Side-chain replacements in a minibinder against the transcriptional regulator TrmB

The surface that the binder covers is mostly helical, with some adjoining loop, and mixes nonpolar side chains with acidic and basic ones. It belongs to TrmB, a sugar-specific transcriptional regulator from Halobacteria, and the sequence used may represent a single domain. The binder is a helical protein of 90 residues. All structures and binding outcomes described here are computed predictions, and none has been measured.

Target sequence: MDEETRAVLEEMPPSAKLVYKTLEYEGPLTQGELATESLLPSRTVRYALTTLTEEGVIEERLHIQDARKRLYSLSSEEHATADSDIAVDEPS

Starting binder sequence: SRRERILRKALPLFRLTVQEAVKTLDLDFLKFTQGVYIPPLLKYRDDMIRYAREAIKELRKKENEKNREVVKKMIKALKDFIEELKKMPQ

The binder meets the target through its first two helices and nearby loop residues. Each mutant is made from the running best, initially the starting design, and is compared with it. Replacements are always in the binder, and target residues are identified as such.

The first mutant has serine in place of Asp28, methionine in place of Phe29 and glutamate in place of Pro40. Predicted affinity falls sharply, and no reliable bound arrangement emerges. In the starting design, Phe29 of the second helix rests against target Pro14, Lys17 and Leu18, while Asp28 only grazes target Pro14 and the loop residue Pro40 lies against target Leu39. Losing a flat ring at one nonpolar contact and adding a charge at another could both be costly, but their effects cannot be separated.

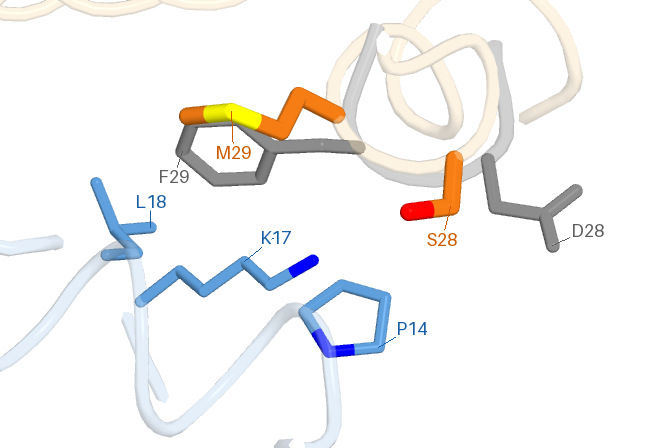
Methionine in place of Phe29 and serine in place of Asp28, laid onto the earlier design's pose near target Pro14, Lys17 and Leu18, with old side chains gray, new ones orange and target residues blue. In every panel, a dashed line is a polar contact in that particular model; the text goes by what most predictions agree on, which may be fewer bonds.

With arginine in place of Lys9, glutamate in place of Lys79 and lysine in place of Glu83, the binder is predicted to bind more tightly. Arg9, on the first helix, keeps the salt bridges that lysine made with target Glu26 and Glu37. Positions 79 and 83, on the fourth helix, have no persistent contact with the target before or after. Arginine's broad guanidinium group may span two carboxylates better than lysine's amine, although the distant pair could also contribute indirectly. This mutant becomes the running best, and all three replacements carry forward.

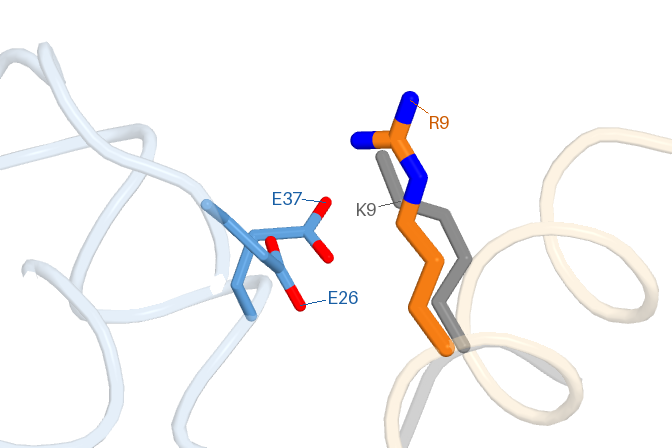
Arginine in place of Lys9, shown with target Glu26 and Glu37.

Glutamate in place of Arg2 leaves predicted affinity essentially unchanged. The arginine, near the start of the first helix, only brushes target Thr36, and the glutamate makes no lasting contact. Tolerance of a charge reversal suggests that this position lies outside the working interface. Arg2 is retained.

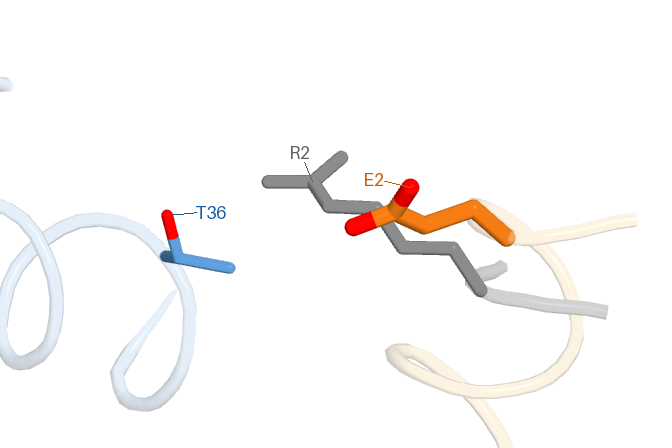
Glutamate in place of Arg2, shown with target Thr36.

A mutant with alanine in place of Leu13 is predicted to bind far more weakly. Leu13 projects from the first helix against target Leu18, Lys21, Thr22 and Tyr25, whereas alanine holds no steady contact. Other contacts go with it: binder Pro12 leaves target Tyr25, binder Thr17 leaves target Lys21, and binder Thr24 leaves target Arg6. The leucine therefore appears both to cover a nonpolar patch and to seat the whole helix, and it stays.

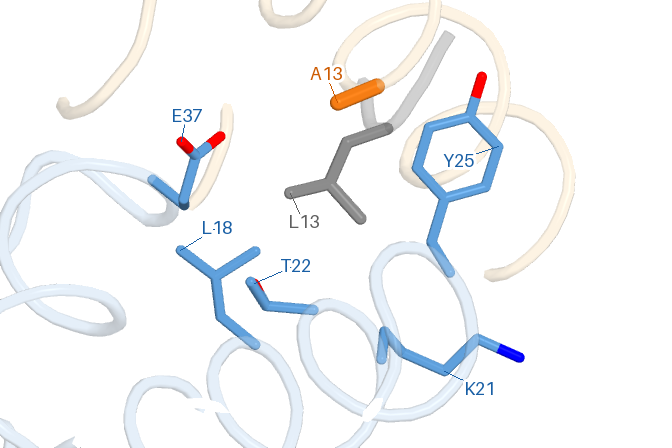
Alanine in place of Leu13, shown with target Leu18, Lys21, Thr22, Tyr25 and Glu37.

With glutamine in place of Phe32, predicted affinity falls steeply, and the binder can no longer be placed on the target with confidence. Phe32, on the second helix, lies against target Pro14, Ser15, Leu18 and Leu40. This largely hydrophobic surface suits an aromatic ring, while an amide would probably give up water there without finding enough hydrogen-bond partners. Because the replacement is made alone, the loss can be assigned to position 32. The running best is unchanged.

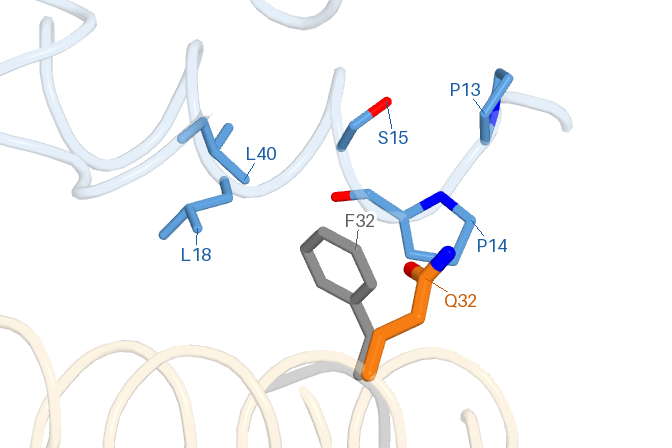
Glutamine in place of Phe32, laid onto the earlier design's pose near target Pro13, Pro14, Ser15, Leu18 and Leu40.

The next mutant combines phenylalanine in place of Leu13, asparagine in place of Glu20 and threonine in place of Lys23, all on the first helix. It is predicted to bind much more weakly. Phe13 touches the same target residues as leucine did. Asn20 still lies against target Lys21, but lacks the glutamate's salt bridges to target Arg6 and Lys21 and its contact with target Met1. Thr23 removes a positive charge from beside target Arg6 and makes no stable contact. Binder Pro12, Thr17 and Thr24 also lose their hold on the target. The missing salt bridges are a plausible cause, as is displacement of the helix by the larger ring, and none of the replacements is kept.

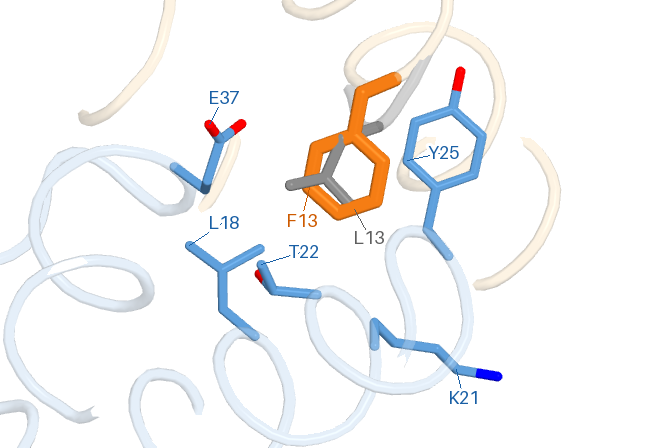
Phenylalanine in place of Leu13, shown with target Leu18, Lys21, Thr22, Tyr25 and Glu37.

Methionine in place of Arg5, methionine in place of Glu20 and tyrosine in place of Lys23 together bring a large fall in predicted affinity. Position 5 makes no regular contact in either form. Met20 settles against target Leu9, Lys17 and Lys21, and Tyr23 lies against target Arg6 where lysine had set like charges close together. These contacts look favorable, but the salt bridges of Glu20 are again absent. Nonpolar packing may be a poor substitute for charge pairing here, although the combined replacements leave that an inference. The mutant is set aside.

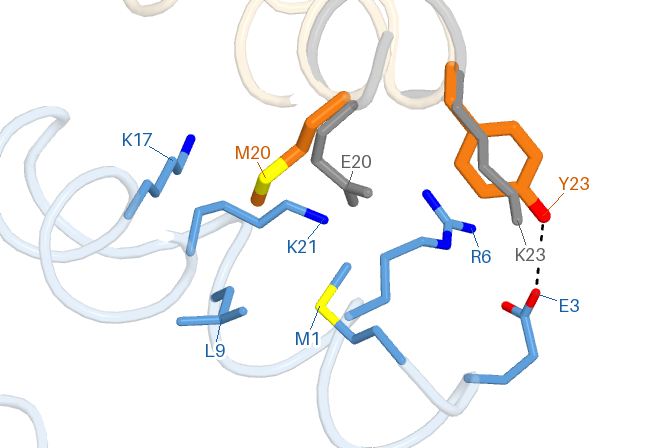
Methionine in place of Glu20 and tyrosine in place of Lys23, shown with target Met1, Glu3, Arg6, Leu9, Lys17 and Lys21.

When glycine stands in place of Arg9, predicted affinity falls. The salt bridges to target Glu26 and Glu37 disappear, leaving only glancing contact with those residues and target Tyr25. Binder Ile6 also loses contact with target Thr36, as does binder Leu13 with target Tyr25. The positive side chain seems to hold down this end of the helix, and glycine's flexibility may loosen it further. Arg9 remains.

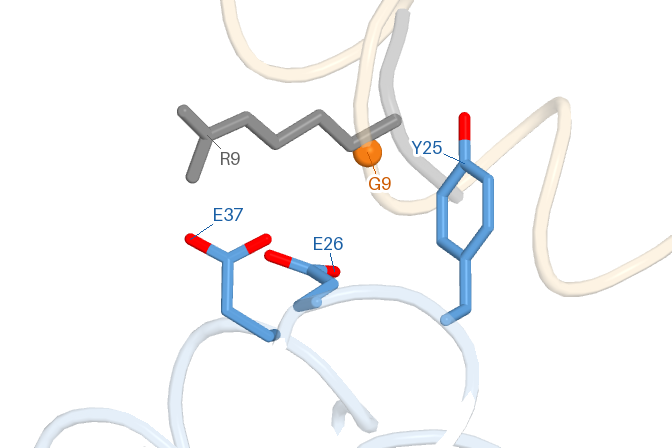
Glycine in place of Arg9, shown with target Tyr25, Glu26 and Glu37.

Given arginine in place of Glu20, the binder is predicted to bind far more weakly, with no dependable model of the complex. The replacement puts a positive charge where glutamate had paired with target Arg6 and Lys21, so attraction presumably turns into repulsion. Taken with the asparagine and methionine mutants, this single change points to a need for negative charge at position 20. The running best keeps its glutamate.

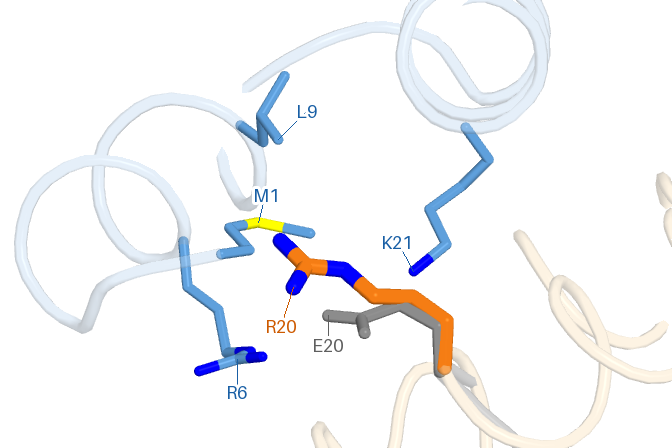
Arginine in place of Glu20, laid onto the earlier design's pose near target Met1, Arg6, Leu9 and Lys21.

Another mutant carries valine in place of Arg9, aspartate in place of Pro12 and valine in place of Leu16. Its predicted affinity falls a long way, and its position on the target is uncertain. In the running best, Pro12 and Leu16 both lie against target Tyr25, and Arg9 pairs with target Glu26 and Glu37. Valine cannot form those salt bridges, aspartate brings a charge to the tyrosine ring near an acidic patch, and the shorter side chain at position 16 may not reach its partner. Any of these could contribute, and none is carried forward.

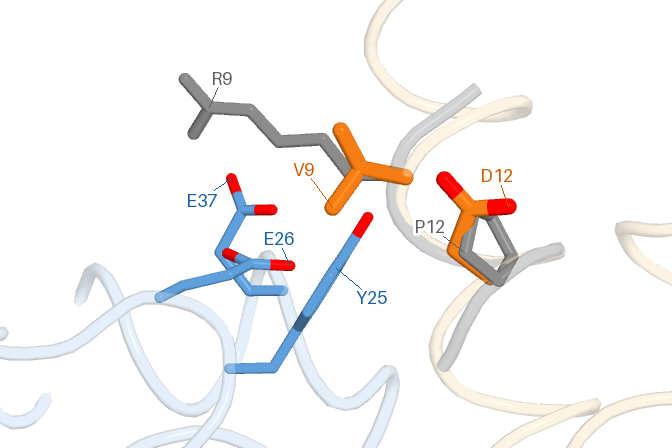
Valine in place of Arg9 and aspartate in place of Pro12, laid onto the earlier design's pose near target Tyr25, Glu26 and Glu37.

Glutamine in place of Ile6 makes little difference to predicted affinity. Isoleucine, early in the first helix, rests on target Thr36. Glutamine preserves that contact, adds a hydrogen bond to the backbone of the same residue and reaches target Leu39. The new bond may only repay the cost of removing water from the amide, so the additional contacts bring no evident gain. Ile6 stays.

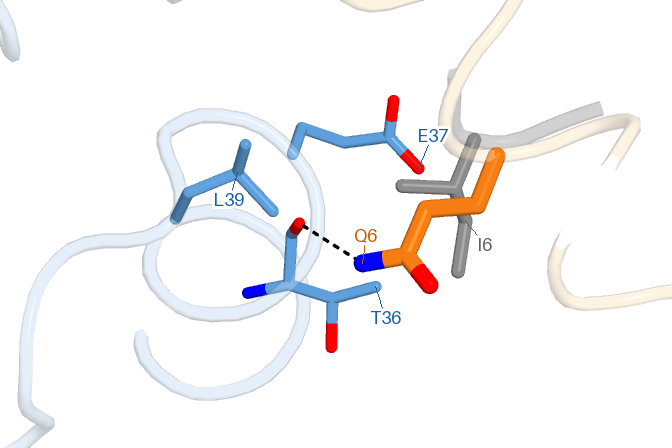
Glutamine in place of Ile6, shown with target Thr36, Glu37 and Leu39.

With glutamine in place of Leu13, glycine in place of Tyr37 and alanine in place of Pro40, the binder is predicted to bind much more weakly, and no convincing complex forms. Glutamine brings a polar group to the patch that Leu13 covered. Glycine removes a ring on the second helix that lay against target Leu18 and Leu39, and alanine alters the loop contact with target Leu39. The result is consistent with a need for hydrophobic cover at these sites but does not rank them. The running best stands.

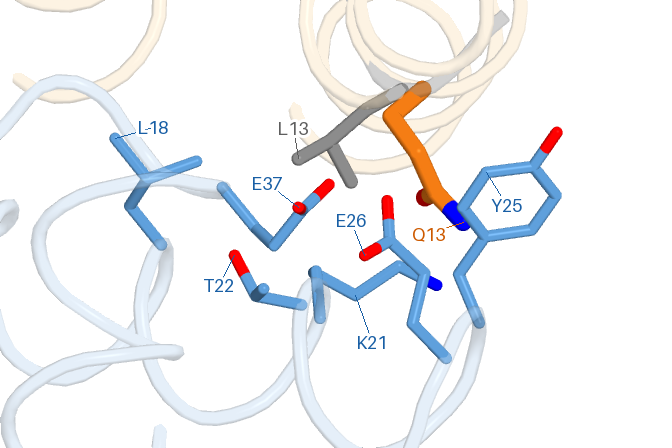
Glutamine in place of Leu13, laid onto the earlier design's pose near target Leu18, Lys21, Thr22, Tyr25, Glu26 and Glu37.

For a mutant with alanine in place of Thr17, predicted affinity rises. Threonine, on the first helix, pressed against target Lys21, whereas alanine only skims target Leu18. The gains appear elsewhere, as binder Leu13 now reaches target Ser38 and binder Tyr37 forms a hydrogen bond to the backbone of that serine. A smaller side chain may let the binder settle more closely, and alanine also favors a helix more than threonine does. This mutant becomes the running best.

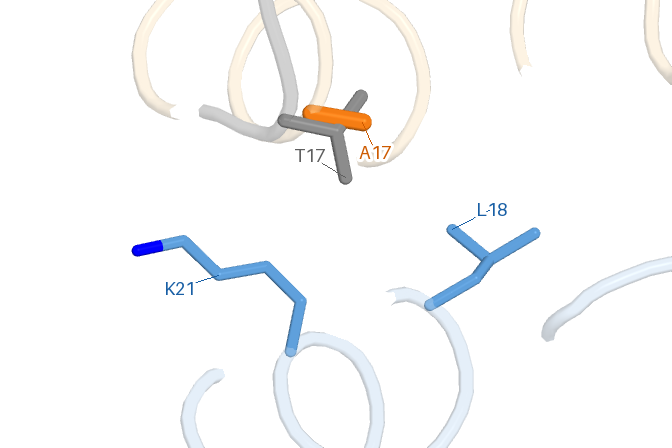
Alanine in place of Thr17, shown with target Leu18 and Lys21.

Combining phenylalanine in place of Ile6, glutamine in place of Phe32 and asparagine in place of Val36 makes predicted affinity fall sharply, leaving no trustworthy binding geometry. Ile6 had touched target Thr36, while Phe32 and Val36 on the second helix shared target Leu18 and Leu40. Two amides would now face that hydrophobic surface. Since glutamine at position 32 caused a large predicted loss by itself, little can be concluded about the other two replacements. All three are dropped.

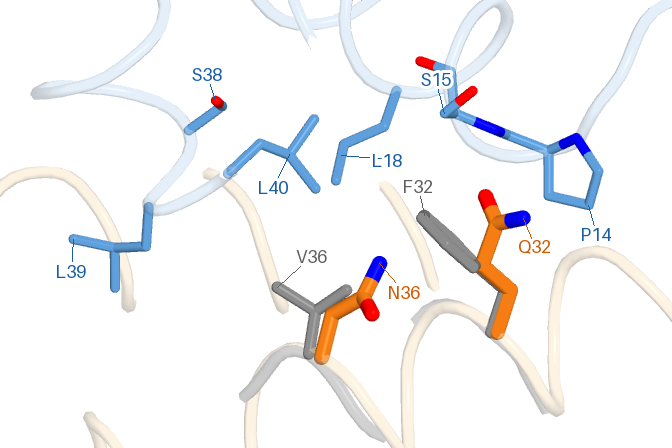
Glutamine in place of Phe32 and asparagine in place of Val36, laid onto the earlier design's pose near target Pro14, Ser15, Leu18, Ser38, Leu39 and Leu40.

Tyrosine in place of Phe29 leaves predicted affinity about level. The ring keeps its contacts with target Pro14, Lys17 and Leu18, and the tyrosine adds a hydrogen bond to the backbone of target Lys17. The shared aromatic ring probably supplies most of what this site needs, with the hydroxyl adding no clear benefit. Phe29 is retained.

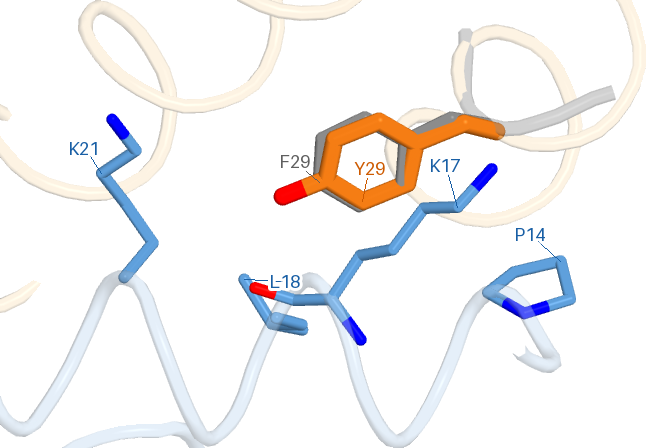
Tyrosine in place of Phe29, shown with target Pro14, Lys17, Leu18 and Lys21.

The mutant with valine in place of Pro12 is predicted to bind more tightly. Both side chains lie against target Tyr25, and the only other difference is a lost contact between binder Leu7 and target Leu39, so the contacts do not explain the gain. One possibility is that valine restores the backbone amide hydrogen that proline lacks, steadying the first helix while remaining nonpolar. Val12 joins the running best.

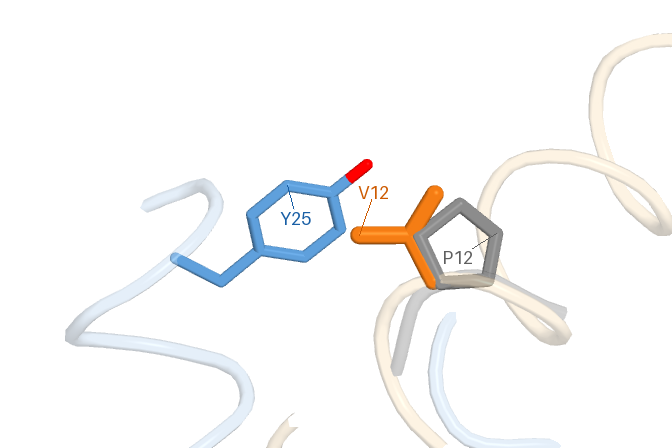
Valine in place of Pro12, shown with target Tyr25.

With isoleucine in place of Leu16, predicted affinity holds roughly steady. Both isomers lie against target Lys21 and Tyr25, which suggests that this first-helix site accepts either shape at the same size and hydrophobicity. Leu16 stays.

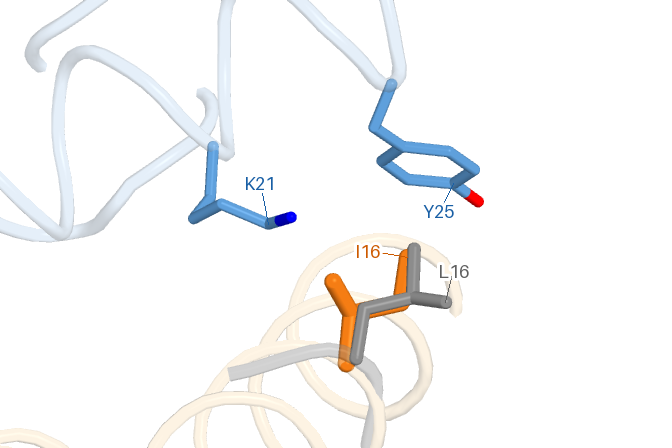
Isoleucine in place of Leu16, shown with target Lys21 and Tyr25.

The best design overall is thus the mutant that introduced Val12, which also carries Arg9, Ala17, Glu79 and Lys83. It is predicted to bind far more tightly than the starting design, and its interface is modelled with confidence.

Final binder sequence: SRRERILRRALVLFRLAVQEAVKTLDLDFLKFTQGVYIPPLLKYRDDMIRYAREAIKELRKKENEKNREVVKKMIKALEDFIKELKKMPQ

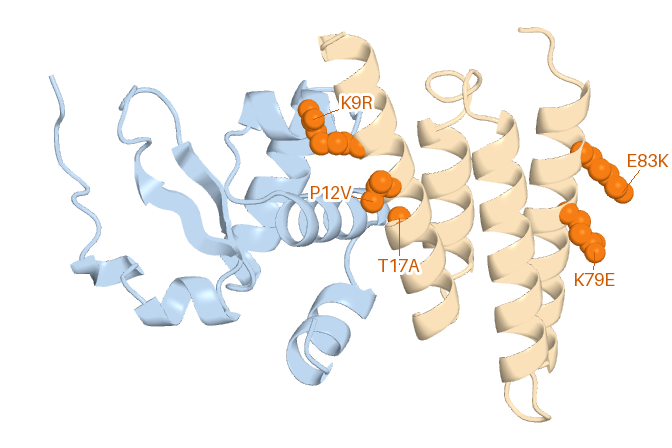
The whole final complex, with the target pale blue, the binder pale orange and the side chains that differ from the start shown as orange spheres.

The predictions favor a binder that covers the nonpolar surface around target Leu18 and pairs with the charges on either side. The clearest hydrophobic needs are leucine at binder position 13, against target Leu18, Lys21, Thr22 and Tyr25, and phenylalanine at position 32, against target Pro14, Ser15, Leu18 and Leu40. The favored charges are an acid at position 20, facing target Arg6 and Lys21, and a long basic side chain at position 9, facing target Glu26 and Glu37. Around these, the models prefer alanine to threonine at position 17 and valine to proline at position 12, and they accept either phenylalanine or tyrosine at 29 and either leucine or isoleucine at 16. Binder Val36, Tyr37 and Pro40 cover the target's Leu39 and Leu40 loop, and binder Asp26 pairs with target Lys17, but none of these is tested alone.

The changes to avoid, according to the predictions, are shrinking position 13, putting a polar amide at 32, reversing or probably even neutralizing the charge at 20, and removing the basic side chain at 9. Extra backbone hydrogen bonds from positions 6 and 29 offer no clear predicted gain, so the models favor preserving the central packing and the charge pairs over adding such contacts.